# Reading a nanobody interface on a DUF1659 protein

The surface our nanobody covers is made mostly of β-strand, with hydrophobic side chains lying among polar and acidic ones. It belongs to the target, a DUF1659 domain-containing protein from Bacillales. Every structure and binding effect discussed here is computed, and none is measured.

Target sequence: MNPFVFQSATMTVFYQAGVDEHGEPVVKGTTYRNLVNTVTGAQIQTVAQALVGLTDFAYIESVKTQKDLIGV

Starting nanobody: EVQLVESGGGLVQPGGSLRLSCAASGRSISRYLMGWFRQAPGQEREFVALISRLGGYTDYSDSAKGRFTISRDNAKNTVYLQMNSLKPEDTGVYFCAAKDPGAKHYDYWGQGTQVTVSS

Modelled complex:
Amino acid sequence: MNPFVFQSATMTVFYQAGVDEHGEPVVKGTTYRNLVNTVTGAQIQTVAQALVGLTDFAYIESVKTQKDLIGV
Amino acid sequence: EVQLVESGGGLVQPGGSLRLSCAASGRSISRYLMGWFRQAPGQEREFVALISRLGGYTDYSDSAKGRFTISRDNAKNTVYLQMNSLKPEDTGVYFCAAKDPGAKHYDYWGQGTQVTVSS
């Protein structure tokens, strides 16, 4: 039996949301929940770039976080 | 947690080039956004360049665009700043810094390396 049982996955999309008063880029992250077990990195990047592309912000990178149960 | 040490500074003539290095220890820089900042005497520290964790996104201050290039080598735990076409206005202490991507502030700073552009 596989000791890892899929519980949940999220993605956090990081983007540049302008500059502060010192000229430093403002980096923000938005987390999307309920990703399916079969999601790929390519799918995440495509969707994340499209979501940021609806804004004036610049896409930076994405992170997938996955939780698994460990059981007998 | 992570310790940062800059090197590569020095005295250079206007129009010259320098390559700064930022060696990290204690923890991998692969988890951090990395930045370069600079400070001239009597001035506030100012942003120079930023690079994302995977290196796919870079950003520069207006004064650095087209002349400076930030890069990183996560396997060597090192960040670089290639500075070309240097001007006297670029003189100052250059700092390497690291932060978590969503954090408001850079939590880790090096002690800096002096860059002097003078004829």

Residues are numbered sequentially along each chain, without an antibody numbering scheme. In the starting model, the binder's CDR1 meets target Val27. CDR2 lies against target Gln16, Pro25, Ile60 and Glu61, while CDR3 reaches Phe14 and Glu24. The binder's framework residues Phe37 and Phe47 together cover the target from Gly23 to Pro25.

All replacements are in the binder. Each mutant is compared with the reference, the best design up to that point.

## 1. Ser52 and Pro101

Should serine 52 to threonine, with proline 101 to isoleucine, go into affinity maturation?

Prediction: No; the pair seems to undermine binding.

In the reference, Ser52 in CDR2 grazes target Ile60 and Glu61, and Pro101 in CDR3 rests on target Phe14. The mutant cannot be placed reliably on the target. Both new side chains branch near the backbone and may fit awkwardly, but we cannot separate their effects.

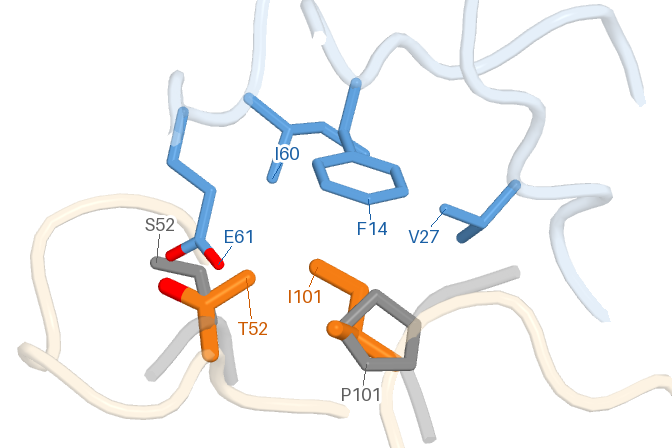
Serine 52 to threonine and proline 101 to isoleucine near target Phe14, Ile60 and Glu61, with old side chains gray, new ones orange and target residues blue. Dashes in these pictures mark polar contacts in a single prediction; the discussion ignores those that don't recur across predictions.

## 2. Leu50 and Tyr57

Is leucine 50 to asparagine, with tyrosine 57 to serine, a favourable change?

Prediction: No, strongly unfavourable.

These CDR2 residues cover target Pro25, in the case of Leu50, and Gln16 and Ile60, in the case of Tyr57. No dependable binding arrangement emerges for the mutant. Small polar side chains probably give up too much hydrophobic contact, though either replacement could be responsible.

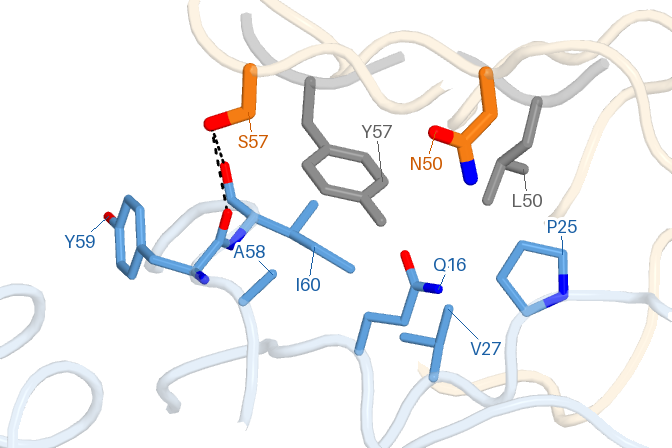
Leucine 50 to asparagine and tyrosine 57 to serine, near target Gln16, Pro25 and Ile60.

## 3. Tyr57

Relative to the reference, would tyrosine 57 to arginine raise or lower binding?

Prediction: Lower it, most likely, and by a lot.

Here the ring lying against target Gln16 and Ile60 is replaced on its own, and the modelled complex becomes uncertain. Arginine has length, but its flexible, charged chain is presumably a poor substitute for a broad aromatic face.

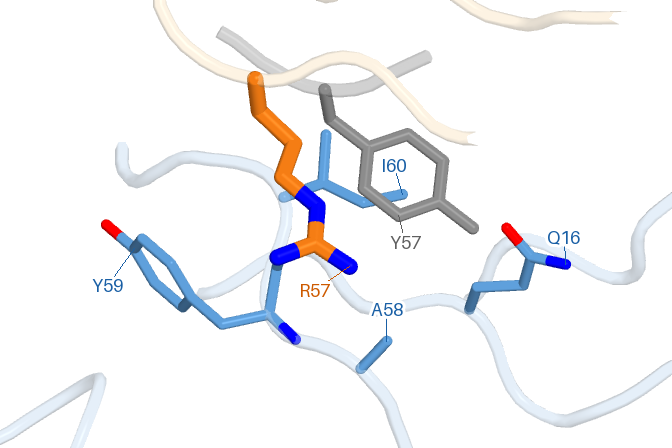
Tyrosine 57 to arginine, beside target Gln16, Ala58, Tyr59 and Ile60.

## 4. Pro101

Would proline 101 to arginine be a step backward?

Prediction: Yes, binding worsens.

Proline offers target Phe14 a compact, nonpolar ring. Arginine might seem attractive with target Glu61 nearby, yet the mutant has no convincing placement. A charged group may suit this spot poorly, and the loop also loses proline's stiffness.

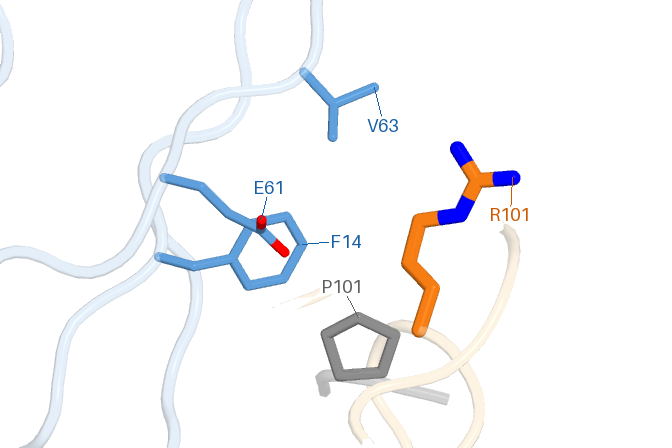
Proline 101 to arginine, near target Phe14, Glu61 and Val63.

## 5. Leu33

Does leucine 33 to arginine weaken binding?

Prediction: Yes, severely.

Leu33 in CDR1 makes a hydrophobic contact with target Val27. With arginine, the position of the nanobody is left in doubt. The likely cost is burying a charge against a side chain that cannot compensate for it.

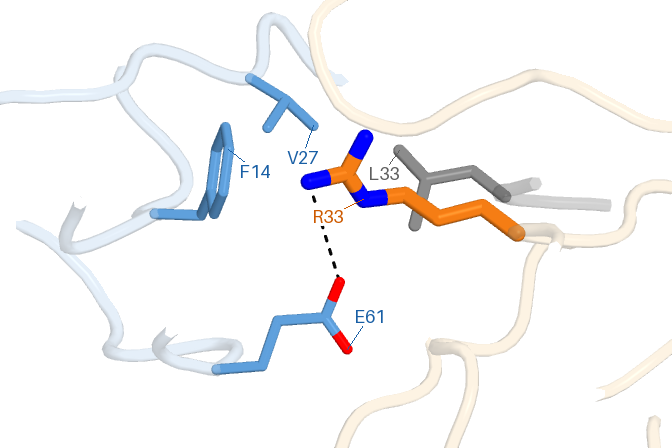
Leucine 33 to arginine, near target Phe14, Val27 and Glu61.

## 6. Arg53

With arginine 53 to tyrosine, does the nanobody hold onto the target as well as before?

Prediction: No, it holds on less well.

Arg53 in CDR2 lies against target Glu61, forming a salt bridge and a backbone hydrogen bond with it. The tyrosine mutant yields no trustworthy complex. It changes both charge and shape, so this result alone cannot tell us which matters.

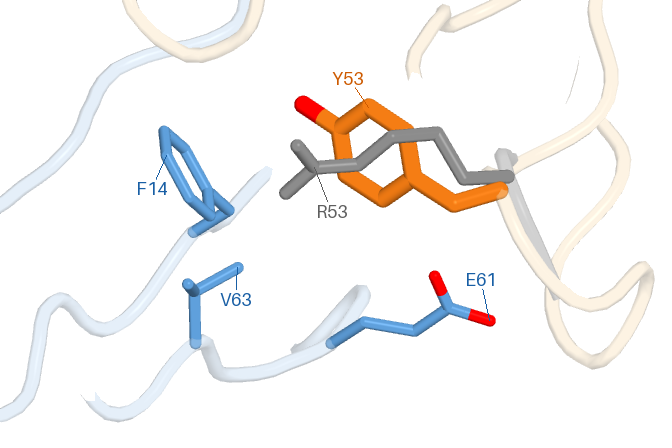
Arginine 53 to tyrosine, near target Phe14, Glu61 and Val63.

## 7. Ser52

Should serine 52 to histidine go into affinity maturation?

Prediction: No; it seems to undermine binding badly.

Serine only brushes target Ile60 and Glu61, which might suggest space to fill. With histidine, however, no credible docking is found. A light contact can also mean that only a small residue fits.

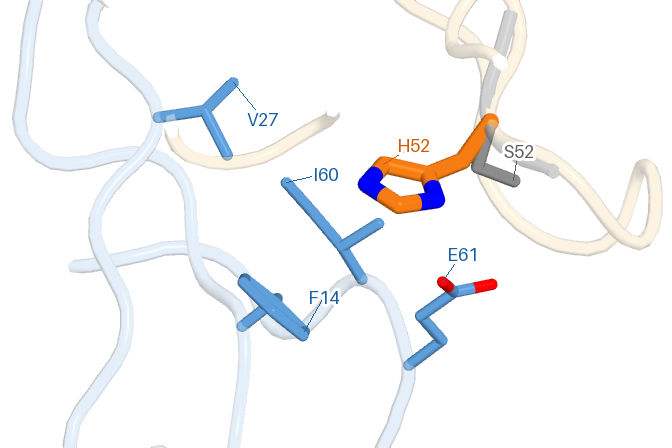
Serine 52 to histidine, near target Phe14, Val27, Ile60 and Glu61.

## 8. Arg53

Could you say whether arginine 53 to histidine is a favourable change?

Prediction: It is unfavourable.

Histidine is shorter than arginine and mostly uncharged at neutral pH, so the salt bridge to target Glu61 is unlikely to survive. As with tyrosine, the complex is poorly defined. A rigid ring may sit awkwardly beside this glutamate.

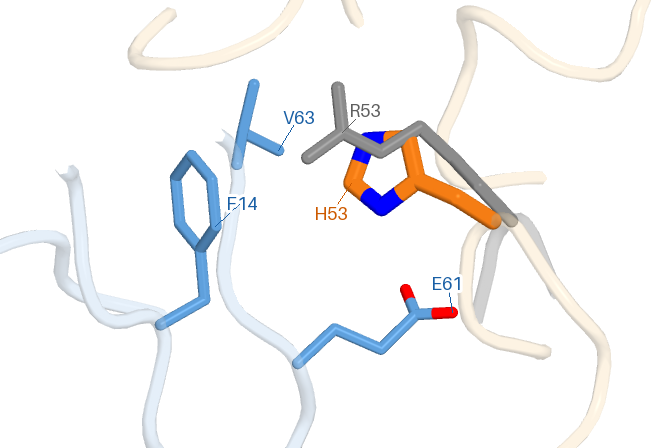
Arginine 53 to histidine, near target Phe14, Glu61 and Val63.

## 9. Asp59

Would aspartate 59 to asparagine be expected to raise or lower binding?

Prediction: Neither; binding is likely about the same.

Asp59 in CDR2 hydrogen-bonds to target Gln16 and touches Pro25. Asparagine keeps only the Pro25 contact, while the binder's Tyr57 takes over bonding to Gln16. Binder Tyr106 also loses contact with target Glu24. The negative charge appears dispensable, but the reference stays unchanged.

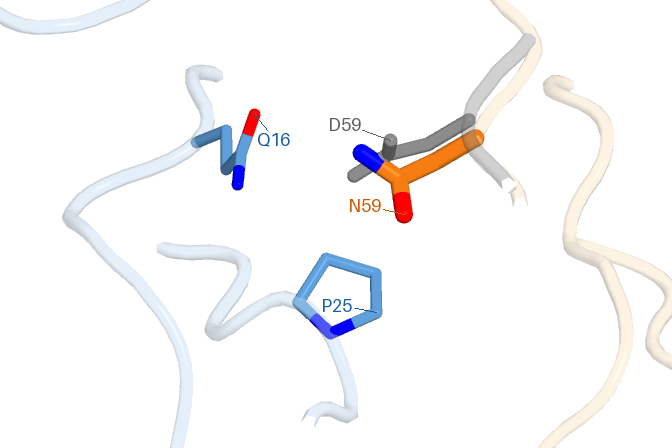
Aspartate 59 to asparagine, beside target Gln16 and Pro25.

## 10. His105

Would histidine 105 to arginine be a step backward?

Prediction: No, more like standing still.

Neither side chain at this CDR3 position keeps a lasting contact with the target. Added positive charge apparently does little without a partner within reach, and we keep histidine.

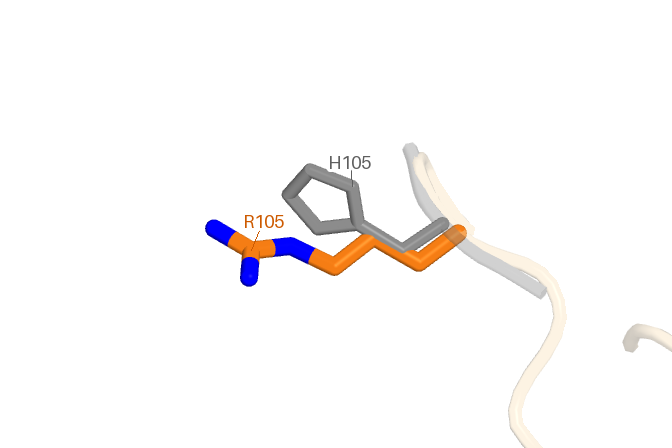
Histidine 105 to arginine, with no target residue close enough to be drawn.

## 11. Leu54 and Pro101

Does leucine 54 to histidine, with proline 101 to methionine, weaken binding?

Prediction: No, binding looks essentially unaffected.

Position 54 in CDR2 just skims target Glu61 either way. Flexible Met101 keeps the contact with target Phe14 and extends to Glu61, while binder Tyr57 gains a hydrogen bond to target Gln16 and contact with Ala58. Meanwhile, binder Leu33 parts from target Val27, and binder Asp59 from target Pro25. Gains and losses seem to cancel, and neither replacement is kept.

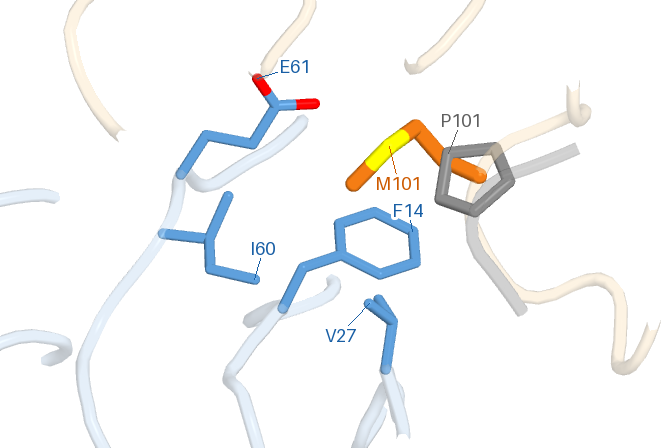
Proline 101 to methionine, near target Phe14, Val27, Ile60 and Glu61.

## 12. Arg31 and Pro101

With arginine 31 to asparagine and proline 101 to leucine, does the nanobody hold on as well as before?

Prediction: No, its hold is weaker.

Position 31 in CDR1 has no persistent target contact before or after. Leu101, like methionine, meets both target Phe14 and Glu61, where proline meets only Phe14. These contacts do not explain the decline, and we cannot assign it to either replacement.

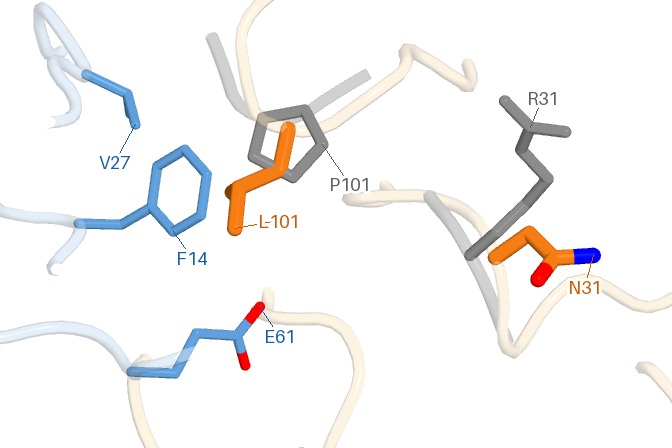
Arginine 31 to asparagine and proline 101 to leucine, with target Phe14, Val27 and Glu61.

## 13. Ser52

Should serine 52 to tyrosine go into affinity maturation?

Prediction: No; it seems very damaging to binding.

A large ring replaces the small side chain at the edge of target Ile60 and Glu61, and no reliable complex is obtained. Crowding would fit this result and the histidine result, as well as the threonine-containing pair.

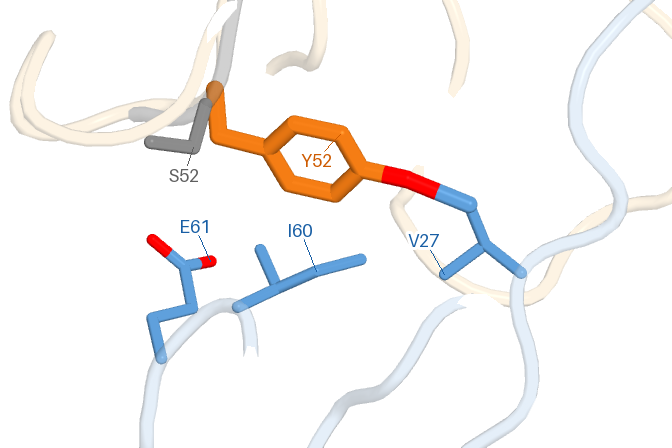
Serine 52 to tyrosine, near target Val27, Ile60 and Glu61.

## 14. Asp59 and Gly102

Is aspartate 59 to histidine, with glycine 102 to tyrosine, a favourable change?

Prediction: Yes, favourable.

Gly102 in CDR3 makes only glancing contact with target Phe14 and Val27, whereas tyrosine lays a ring against Thr12 and Phe14. His59 keeps the contact with target Pro25 but lacks aspartate's hydrogen bond to Gln16, and binder Tyr106 leaves target Glu24. The added aromatic surface is a plausible source of the gain, although neither replacement is tested alone. Both enter the new reference.

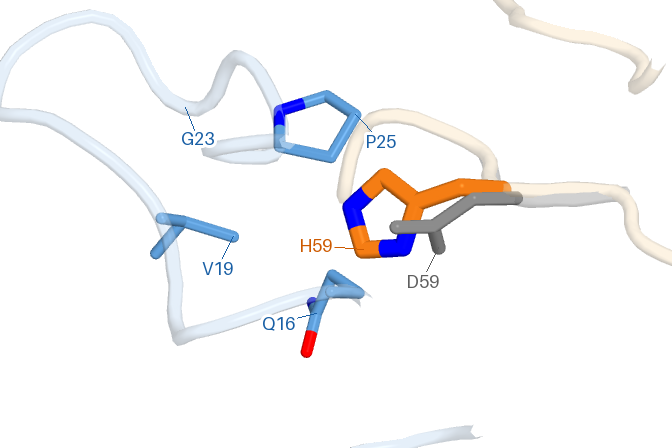
Aspartate 59 to histidine, near target Gln16, Val19, Gly23 and Pro25.

## 15. Arg53

Relative to this new reference, would arginine 53 to serine raise or lower binding?

Prediction: Raise it, most likely.

Serine gives up the salt bridge and side-chain packing with target Glu61, but retains the backbone hydrogen bond and adds another hydrogen bond to that residue. Positive charge is therefore not required in this design. A small hydroxyl may fit Glu61 better than arginine or the rings do, though tyrosine and histidine are tested only on the starting design. Ser53 joins the reference.

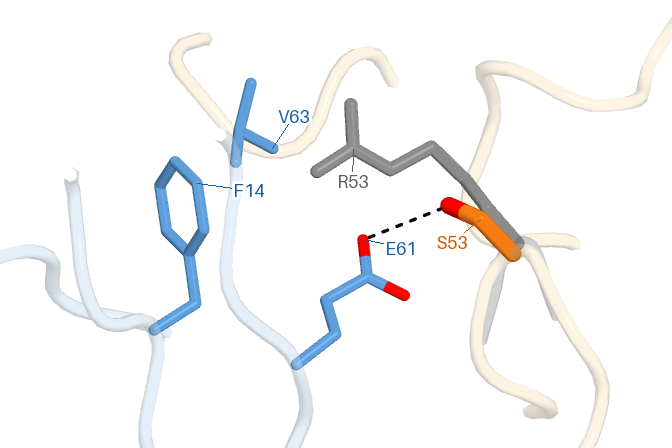
Arginine 53 to serine, near target Phe14, Glu61 and Val63.

## 16. Tyr57

Would tyrosine 57 to tryptophan be a step backward?

Prediction: No, a step forward.

Tryptophan keeps tyrosine's contacts with target Gln16 and Ile60 and also reaches Pro25. Elsewhere, binder His59 gains a hydrogen bond to target Gln16, and binder Tyr106 gains one to target Glu24. A preference for a broad aromatic face would explain this gain and the losses in the arginine and serine mutants. Trp57 is carried forward.

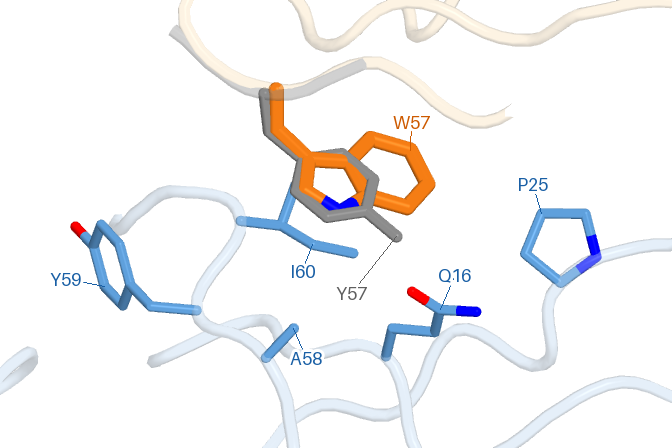
Tyrosine 57 to tryptophan, beside target Gln16, Pro25 and Ile60.

## What this target asks of a binder

The best design combines arginine 53 to serine, tyrosine 57 to tryptophan, aspartate 59 to histidine and glycine 102 to tyrosine. It is predicted to bind far better than the starting nanobody, with a confidently modelled interface.

Final nanobody: EVQLVESGGGLVQPGGSLRLSCAASGRSISRYLMGWFRQAPGQEREFVALISSLGGWTHYSDSAKGRFTISRDNAKNTVYLQMNSLKPEDTGVYFCAAKDPYAKHYDYWGQGTQVTVSS

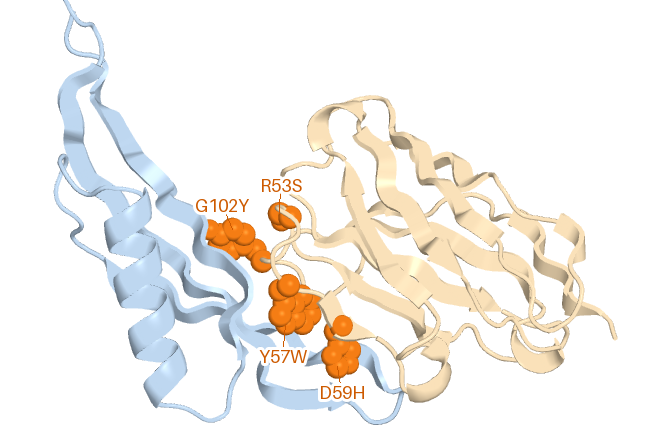
The whole final complex, with the target pale blue, the binder pale orange and the side chains that differ from the start as orange spheres.

The predictions favour aromatic and hydrophobic cover for this surface. Binder Trp57 spans target Gln16, Pro25 and Ile60. Binder Tyr102 lies against target Thr12 and Phe14, and hydrogen-bonds to Thr12 in the final model. Around them, the binder keeps Leu33 on target Val27, Leu50 on Pro25, Pro101 on Phe14, and its framework Phe37 and Phe47 over Glu24 and Pro25.

For the polar groups, the favoured design uses neutral hydrogen-bonding partners: binder Ser53 for target Glu61, His59 for Gln16 and Tyr106 for Glu24. Although the target is acidic here, the predictions argue against arginine at binder positions 33, 57 and 101. They also favour leaving position 52 as a small serine, and avoiding tyrosine or histidine at position 53.